Engineer: This site mixes leucines, isoleucines and aromatic rings with charged and polar groups, so a binder has to cover greasy surface without stranding a charge. The target is acyl-[acyl-carrier-protein]--UDP-N-acetylglucosamine O-acyltransferase from Rickettsia conorii, possibly just one domain of it.

The target sequence is: MYFNKGNIYFNIEEYDLAIKMYNKTIQFNPDDFRVYVNKGIVLGILKKYNLALKAFDAALKLNINDYKAHLNKGLTLEKLGKYDLSLE

The starting minibinder, 91 residues long, is: MKKKDIKIDRFFAKAGRILDKFKKETKKANSEEELEKIQKPTAKELEKLLKEKLDDKDDDDDDSKKLAFQILKGLIDAMQNPDDLFIIDFD

Predicted structure:
């Protein structure tokens, strides 16, 4: 229930409310990797890159095969300057 | 920082840039034909990136190559539904 509410808030760009719902989802189901992925995405939009990375790492700990977590972690690391892709 | 960790994270960052561009371009498509003109070149870019990862002789991390293959092949299949691609829009 809270996960679906979080996704609705995310889609209408109510990011603080989306995070609040995702945190409630984690409280009731801490093993659902999808909530960590979506929380990380919202945190990245809010430019909270270190928090976004922590969320993506938590998602990958639960499901190493999740493409959304991998791609968005890579992009977030680029924004932090950890990978200088422009030099290649 | 380990060379293996850098290589896989960098691979996914490059794939993410390609898909971010793809997602932005598909918002402008108004027909199946226009969408296909964006999908085919993007799929080729991703396949080229995967081939470069798999053929990298200085990369001896077979597990990361397996992961890259599984993830990108699934992504290419999923591109027919661009709304299902959750890529962070930093713009």
């Amino acid at each position: 229930m809270y996960f679906n509410k979080g996704n609705i808030y995310f889609n209408i760009e109510e990011y603080d409310l989306a995070i609040k719902m995702y945190n409630k989802t984690i409280q009731f189901n801490p093993d659902d990797f999808r909530v960590y992925v979506n929380k990380g995405i919202v945190l990245g939009i809010l430019k909270k890159y270190n928090l976004a990375l922590k969320a993506f790492d938590a998602a990958l700990k639960l499901n190493i095969n999740d493409y959304k977590a991998h791609l968005n972690k890579g992009l977030t690391l680029e924004k932090l300057g950890k990978y200088d892709l422009s030099l290649e | 920082m380990k060379k293996k960790d850098i290589k896989i994270d960098r691979f996914f960052a490059k794939a993410g840039r390609i898909l971010d561009k793809f997602k932005k371009e598909t918002k402008k498509a108004n027909s199946e034909e226009e969408l296909e003109k964006i999908q085919k070149p993007t799929a080729k870019e991703l396949e080229k990136l995967l081939k470069e990862k798999l053929d990298d002789k200085d990369d001896d991390d077979d597990d990361s190559k397996k992961l890259a293959f599984q993830i990108l092949k699934g992504l290419i299949d999923a591109m027919q539904n661009p709304d299902d691609l959750f890529i962070i829009d930093f713009d």

Analyst: All structures and binding outcomes here are computed predictions, not measurements. The binder meets a mostly helical surface with its first and third helices and its tail loop. Each design modifies the baseline, the best design so far.

Engineer: The binder's Phe86, in the tail, rests against target Phe10, Ile41 and Lys68, and its backbone hydrogen-bonds to Asn72. Is the target predicted to be bound less tightly after Phe86Met?

Analyst: No, more tightly, and this becomes the baseline. Methionine keeps the same partners and the backbone bond. Its flexible chain may fit more comfortably than a ring, but the contacts don't explain the gain.

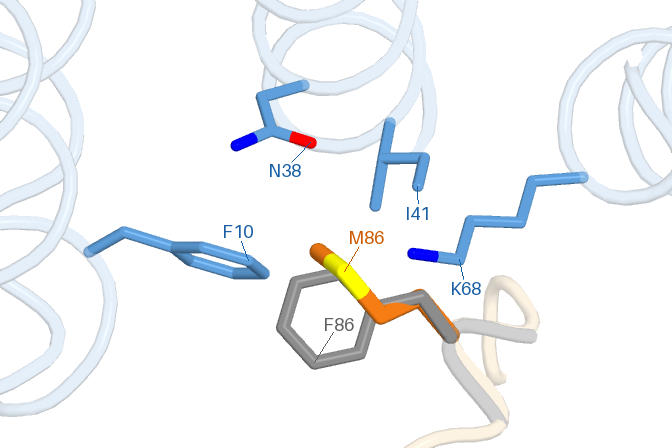
Phe86Met, with the old side chain in gray, the new one in orange, and target Phe10, Asn38, Ile41 and Lys68 in blue. The close-ups each come from a single predicted structure, whose polar contacts are dashed; the text follows the consensus of the predictions, so the two can differ.

Engineer: Binder Arg10, in the first helix, grazes target Leu85, while binder Asp84, in the tail, brushes target Tyr67 and Lys68. What do Arg10Val and Asp84Phe together do to predicted affinity?

Analyst: They reduce it sharply, leaving no reliable bound structure. Both trade a charge for a hydrophobic group, and valine suits helices poorly, but neither can be singled out.

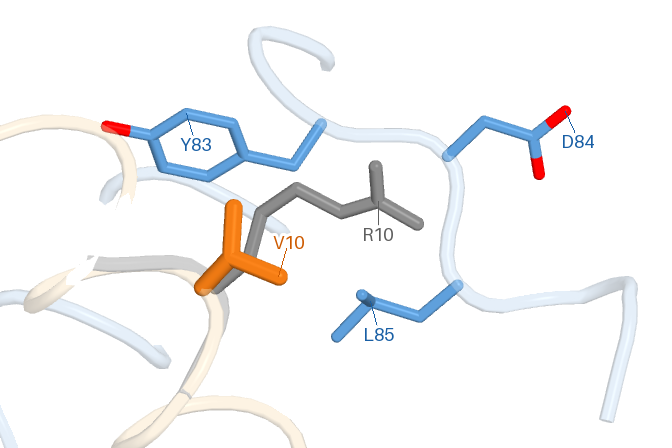
Arg10Val, with target Tyr83, Asp84 and Leu85.

Engineer: Leu67, in the binder's third helix, lightly touches target Ile64, Asn65 and His70. Briefly: Leu67Asp and predicted binding?

Analyst: It impairs it, and the binder's placement becomes uncertain. A carboxylate probably pays to shed water where leucine sits easily.

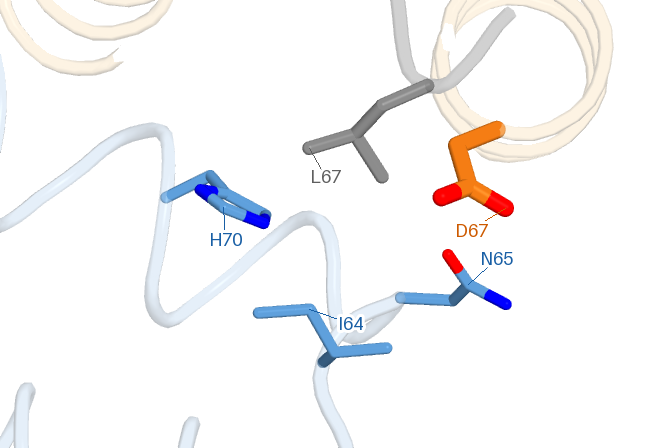
Leu67Asp, with target Ile64, Asn65 and His70.

Engineer: Binder Ala13, in the first helix, lies against target Gly74 and Glu78. Going by the predictions, should Ala13Met with Asp84Pro, at that tail position near target Tyr67 and Lys68, be avoided?

Analyst: Yes, predicted binding drops steeply, with no dependable complex. Methionine may crowd the target helix, or proline may distort the tail; the pair doesn't tell us which.

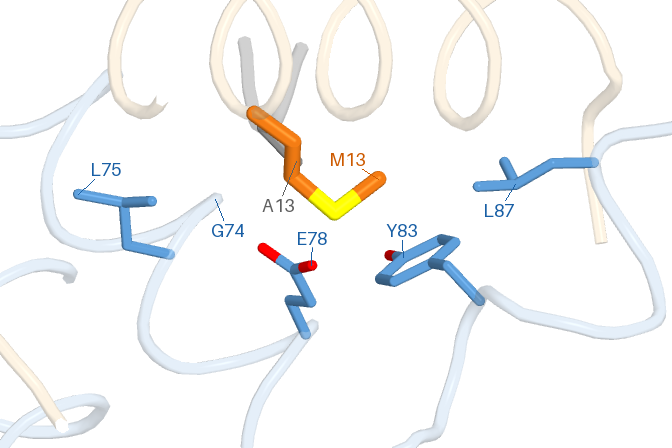
Ala13Met, with target Gly74, Leu75, Glu78 and Tyr83.

Engineer: Gly16, in the binder's first helix, just reaches target Leu71 and Leu75. What is the expected binding outcome of Gly16Leu?

Analyst: Probably greatly diminished binding, and no convincing arrangement emerges. The neighbors are greasy, but the gap is likely too narrow for leucine.

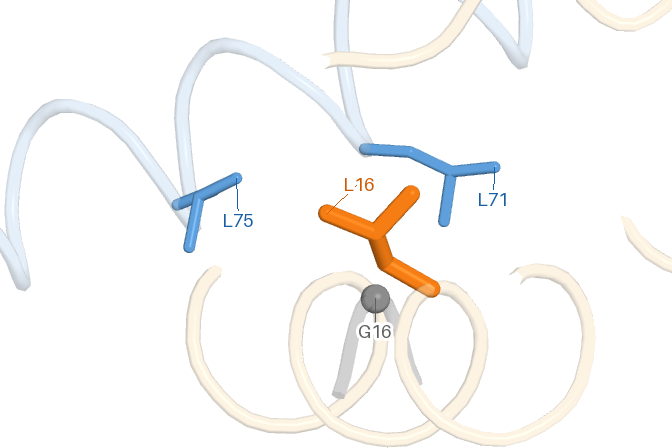
Gly16Leu, with target Leu71 and Leu75.

Engineer: At that same glycine, is the target predicted to be bound less tightly after Gly16Ala?

Analyst: No, about equally tightly, so the baseline keeps glycine. Alanine settles against both target leucines, suggesting room for a methyl group but little reward for it.

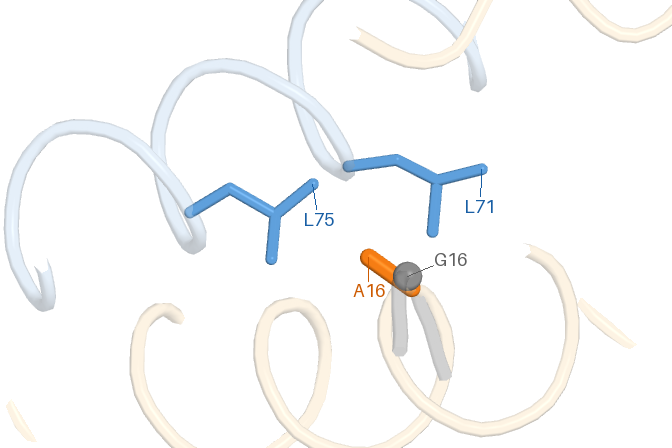
Gly16Ala, with target Leu71 and Leu75.

Engineer: Binder Gln70, in the third helix, skims target Asn65. What does Gln70Leu do to predicted affinity?

Analyst: It reduces it. Leucine also only skims Asn65, while binder Ala13 loses target Glu78 and binder Ala78 loses target Tyr67. The binder may shift a little, with no new packing to compensate.

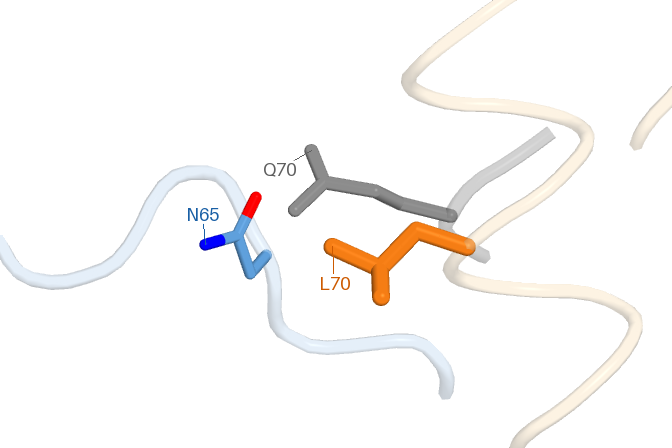
Gln70Leu, with target Asn65.

Engineer: Back to binder Ala13, against target Gly74 and Glu78. Briefly: Ala13Ser and predicted binding?

Analyst: It impairs it. Serine keeps Gly74 but loses Glu78. Binder Leu67 gains packing on target Asn65, while binder Ala78 leaves target Tyr67. A hydroxyl probably suits this close contact less well than a plain methyl.

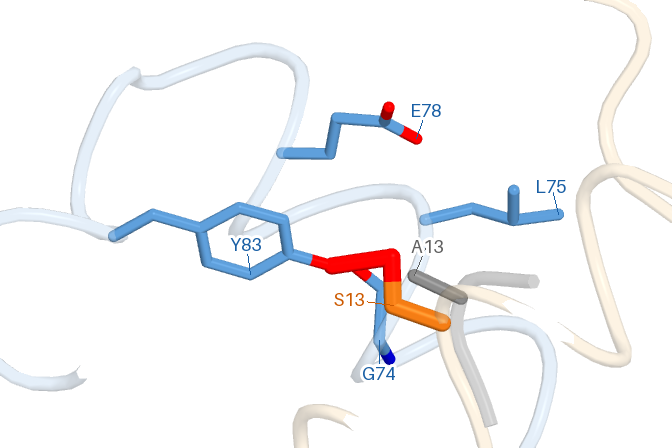
Ala13Ser, with target Gly74, Leu75, Glu78 and Tyr83.

Engineer: The binder's Leu75, in the third helix, presses on target Tyr67 and Leu71, and its Gly16 lies near target Leu71 and Leu75. On the predictions, should Gly16Asn with Leu75Ile be avoided?

Analyst: Yes, predicted binding falls a long way, with no trustworthy placement. Asparagine crowding the greasy gap would fit the Gly16Leu result, but isoleucine's branching near the backbone could also disturb packing.

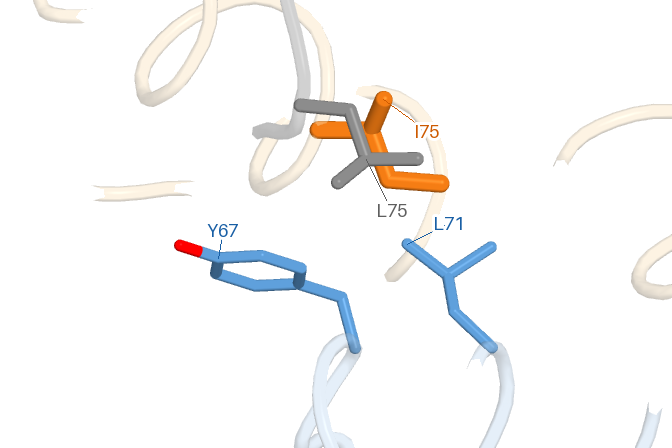
Leu75Ile, with target Tyr67 and Leu71.

Engineer: What is the expected binding outcome of Ala13Leu, again facing target Gly74 and Glu78?

Analyst: Probably much weaker binding, with no credible complex. This replacement comes alone, so it points to a size limit: the target's glycine lets the helices approach closely, and leucine would wedge them apart.

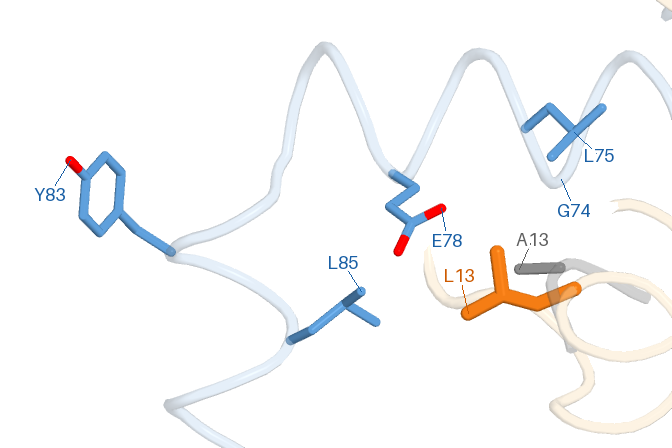
Ala13Leu, with target Gly74, Leu75, Glu78 and Tyr83.

Engineer: Binder Asp9, one turn earlier in that helix, leans on target Leu77. Is the target predicted to be bound less tightly after Asp9Tyr?

Analyst: No, far more tightly, and this is the new baseline. Tyrosine hydrogen-bonds to target His70 and lies across His70, Lys73, Gly74 and Leu77. Binder Met1 also picks up target Leu77 and Tyr83, and binder Ile6 picks up target Leu85. The ring likely covers surface that aspartate cannot, while still offering a polar partner.

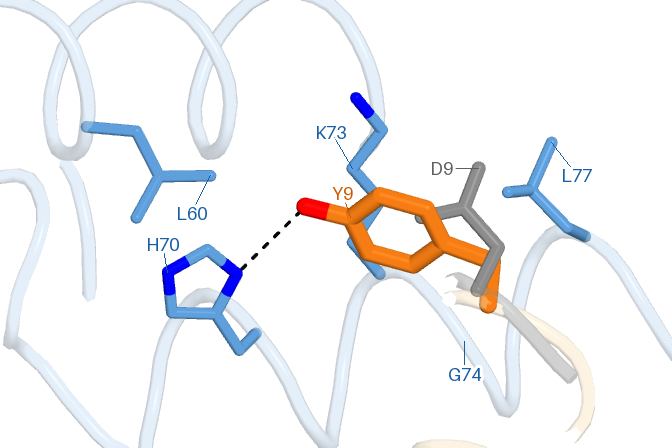
Asp9Tyr, with target His70, Lys73, Gly74 and Leu77.

Engineer: Binder Ala15, also in the first helix, sits against target Leu71. What does Ala15Leu do to predicted affinity?

Analyst: It reduces it severely, and the complex is no longer well defined. Leucine may collide with the target or with the binder's own core.

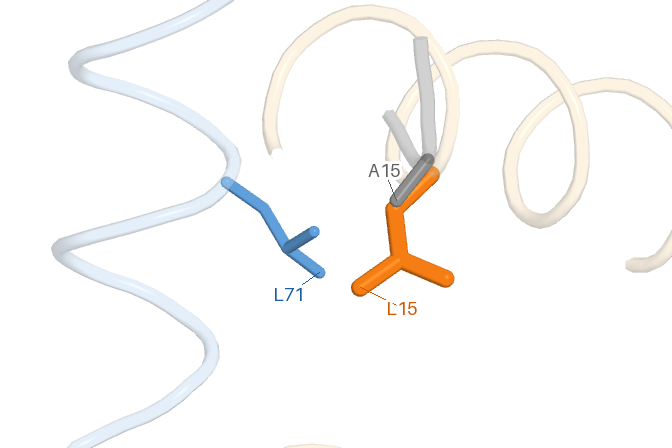
Ala15Leu, with target Leu71.

Engineer: Ile87, in the binder's tail, also rests on target Leu71. Briefly: Ile87Met and predicted binding?

Analyst: No real effect, so isoleucine stays. Methionine only brushes target Ile41, Leu71, Asn72 and Leu75, while binder Ala13 loses target Tyr83 and binder Met86 loses target Lys68. Broader, lighter contact seems an even trade.

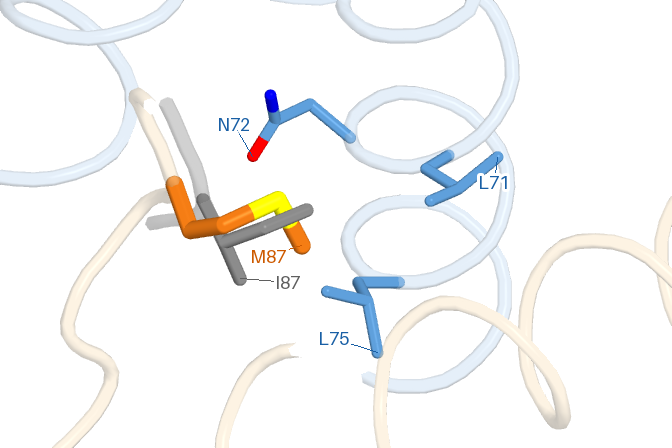
Ile87Met, with target Leu71, Asn72 and Leu75.

Engineer: In the binder's third helix, Gln70 skims target Asn65 and Gly74 has no lasting contact. Do the predictions say Gln70Ile with Gly74Gln should be avoided?

Analyst: No, the pair boosts predicted binding and becomes the baseline. Ile70 packs against target Asn65, while Gln74 hydrogen-bonds to the backbone of target Asn65 and Tyr67 and lies against Tyr67. Binder Ile6 loses target Leu85, and binder Ala13 loses target Tyr83. Glutamine plausibly satisfies exposed backbone groups, and replacing glycine may steady the helix, but neither replacement is seen alone.

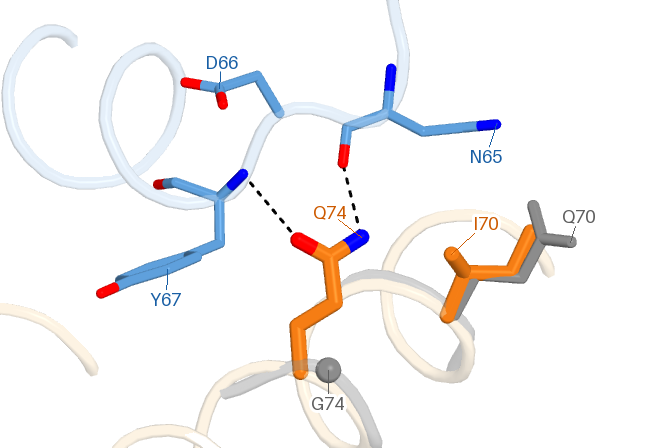
Gln70Ile and Gly74Gln, with target Asn65, Asp66 and Tyr67.

Engineer: On this baseline, binder Ile87 still touches target Leu71. What is the expected binding outcome of Ile87Met now?

Analyst: Probably unchanged binding, and it isn't carried forward. Methionine grazes target Asn72 and Leu75, and binder Ile88 gains target Ile45. The position appears to accept either nonpolar chain.

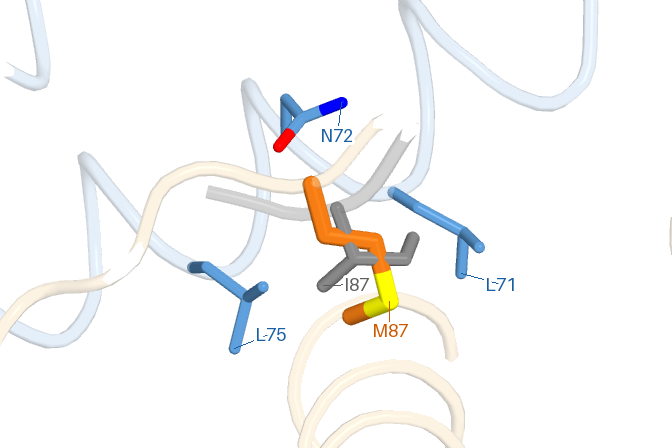
Ile87Met, with target Leu71, Asn72 and Leu75.

Engineer: Binder Phe90, near the tail's end, nestles against target Tyr49, Leu75, Thr76 and Lys79. Is the target predicted to be bound less tightly after Phe90Asp?

Analyst: No, about equally tightly, and the baseline keeps phenylalanine. Aspartate gives up that packing but forms a salt bridge with Lys79, which may compensate. Meanwhile binder Tyr9 gains contact with target Gly74, and binder Ile87 loses target Leu71.

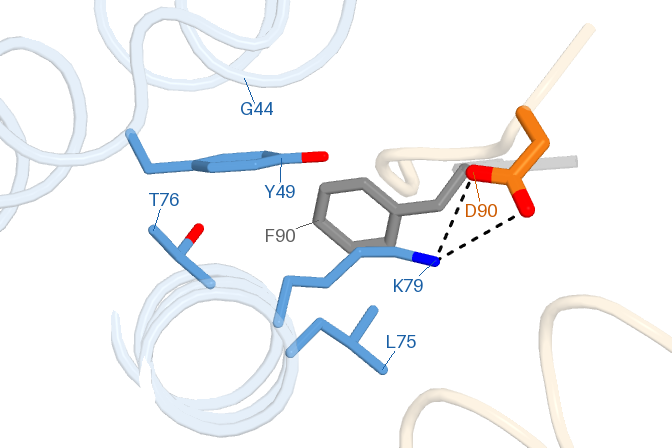
Phe90Asp, with target Tyr49, Leu75, Thr76 and Lys79.

Engineer: Which design comes out best overall?

Analyst: The one carrying Asp9Tyr, Gln70Ile, Gly74Gln and Phe86Met. It is predicted to bind far better than the start, with a confidently modelled interface.

Its sequence is: MKKKDIKIYRFFAKAGRILDKFKKETKKANSEEELEKIQKPTAKELEKLLKEKLDDKDDDDDDSKKLAFIILKQLIDAMQNPDDLMIIDFD

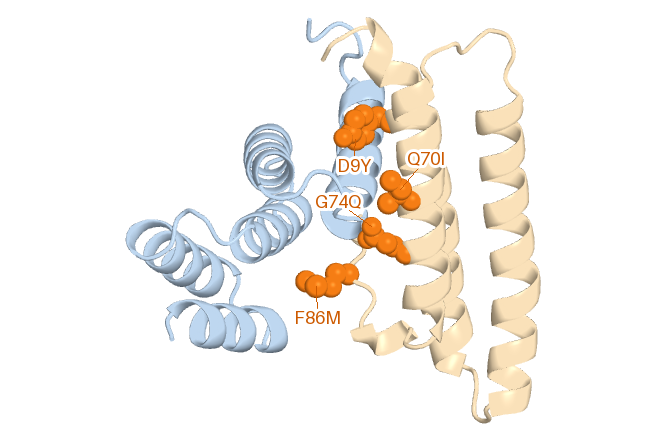
The whole final complex, with the target pale blue, the binder pale orange, and side chains that differ from the start as orange spheres.

Engineer: So what does this target want from a binder?

Analyst: In the binder's first helix, the predictions favor tyrosine at 9, reaching target His70 and Leu77, followed by small residues: alanine at 13 and 15, and glycine or alanine at 16. Binder Phe12 against target His70 and Leu71, and binder Arg17 paired with target Glu78, persist but are untested.

In the third helix, they favor nonpolar packing from binder Leu67, Ile71 and Leu75 around target His70 and Tyr67, plus the Ile70 and Gln74 pair at the target's Asn65 loop. In the tail, they favor methionine at 86, with binder Met86 and Ile88 holding backbone bonds to target Asn72. Position 87 accepts isoleucine or methionine, and 90 accepts a ring or an acid beside target Lys79.

They disfavor leucine at binder positions 13, 15, 16 and 70, serine at 13 and aspartate at 67, and they leave replacements at 10, 75 and 84 suspect. Above all, they argue against adding bulk where the helices already lie close, however greasy the opposing surface.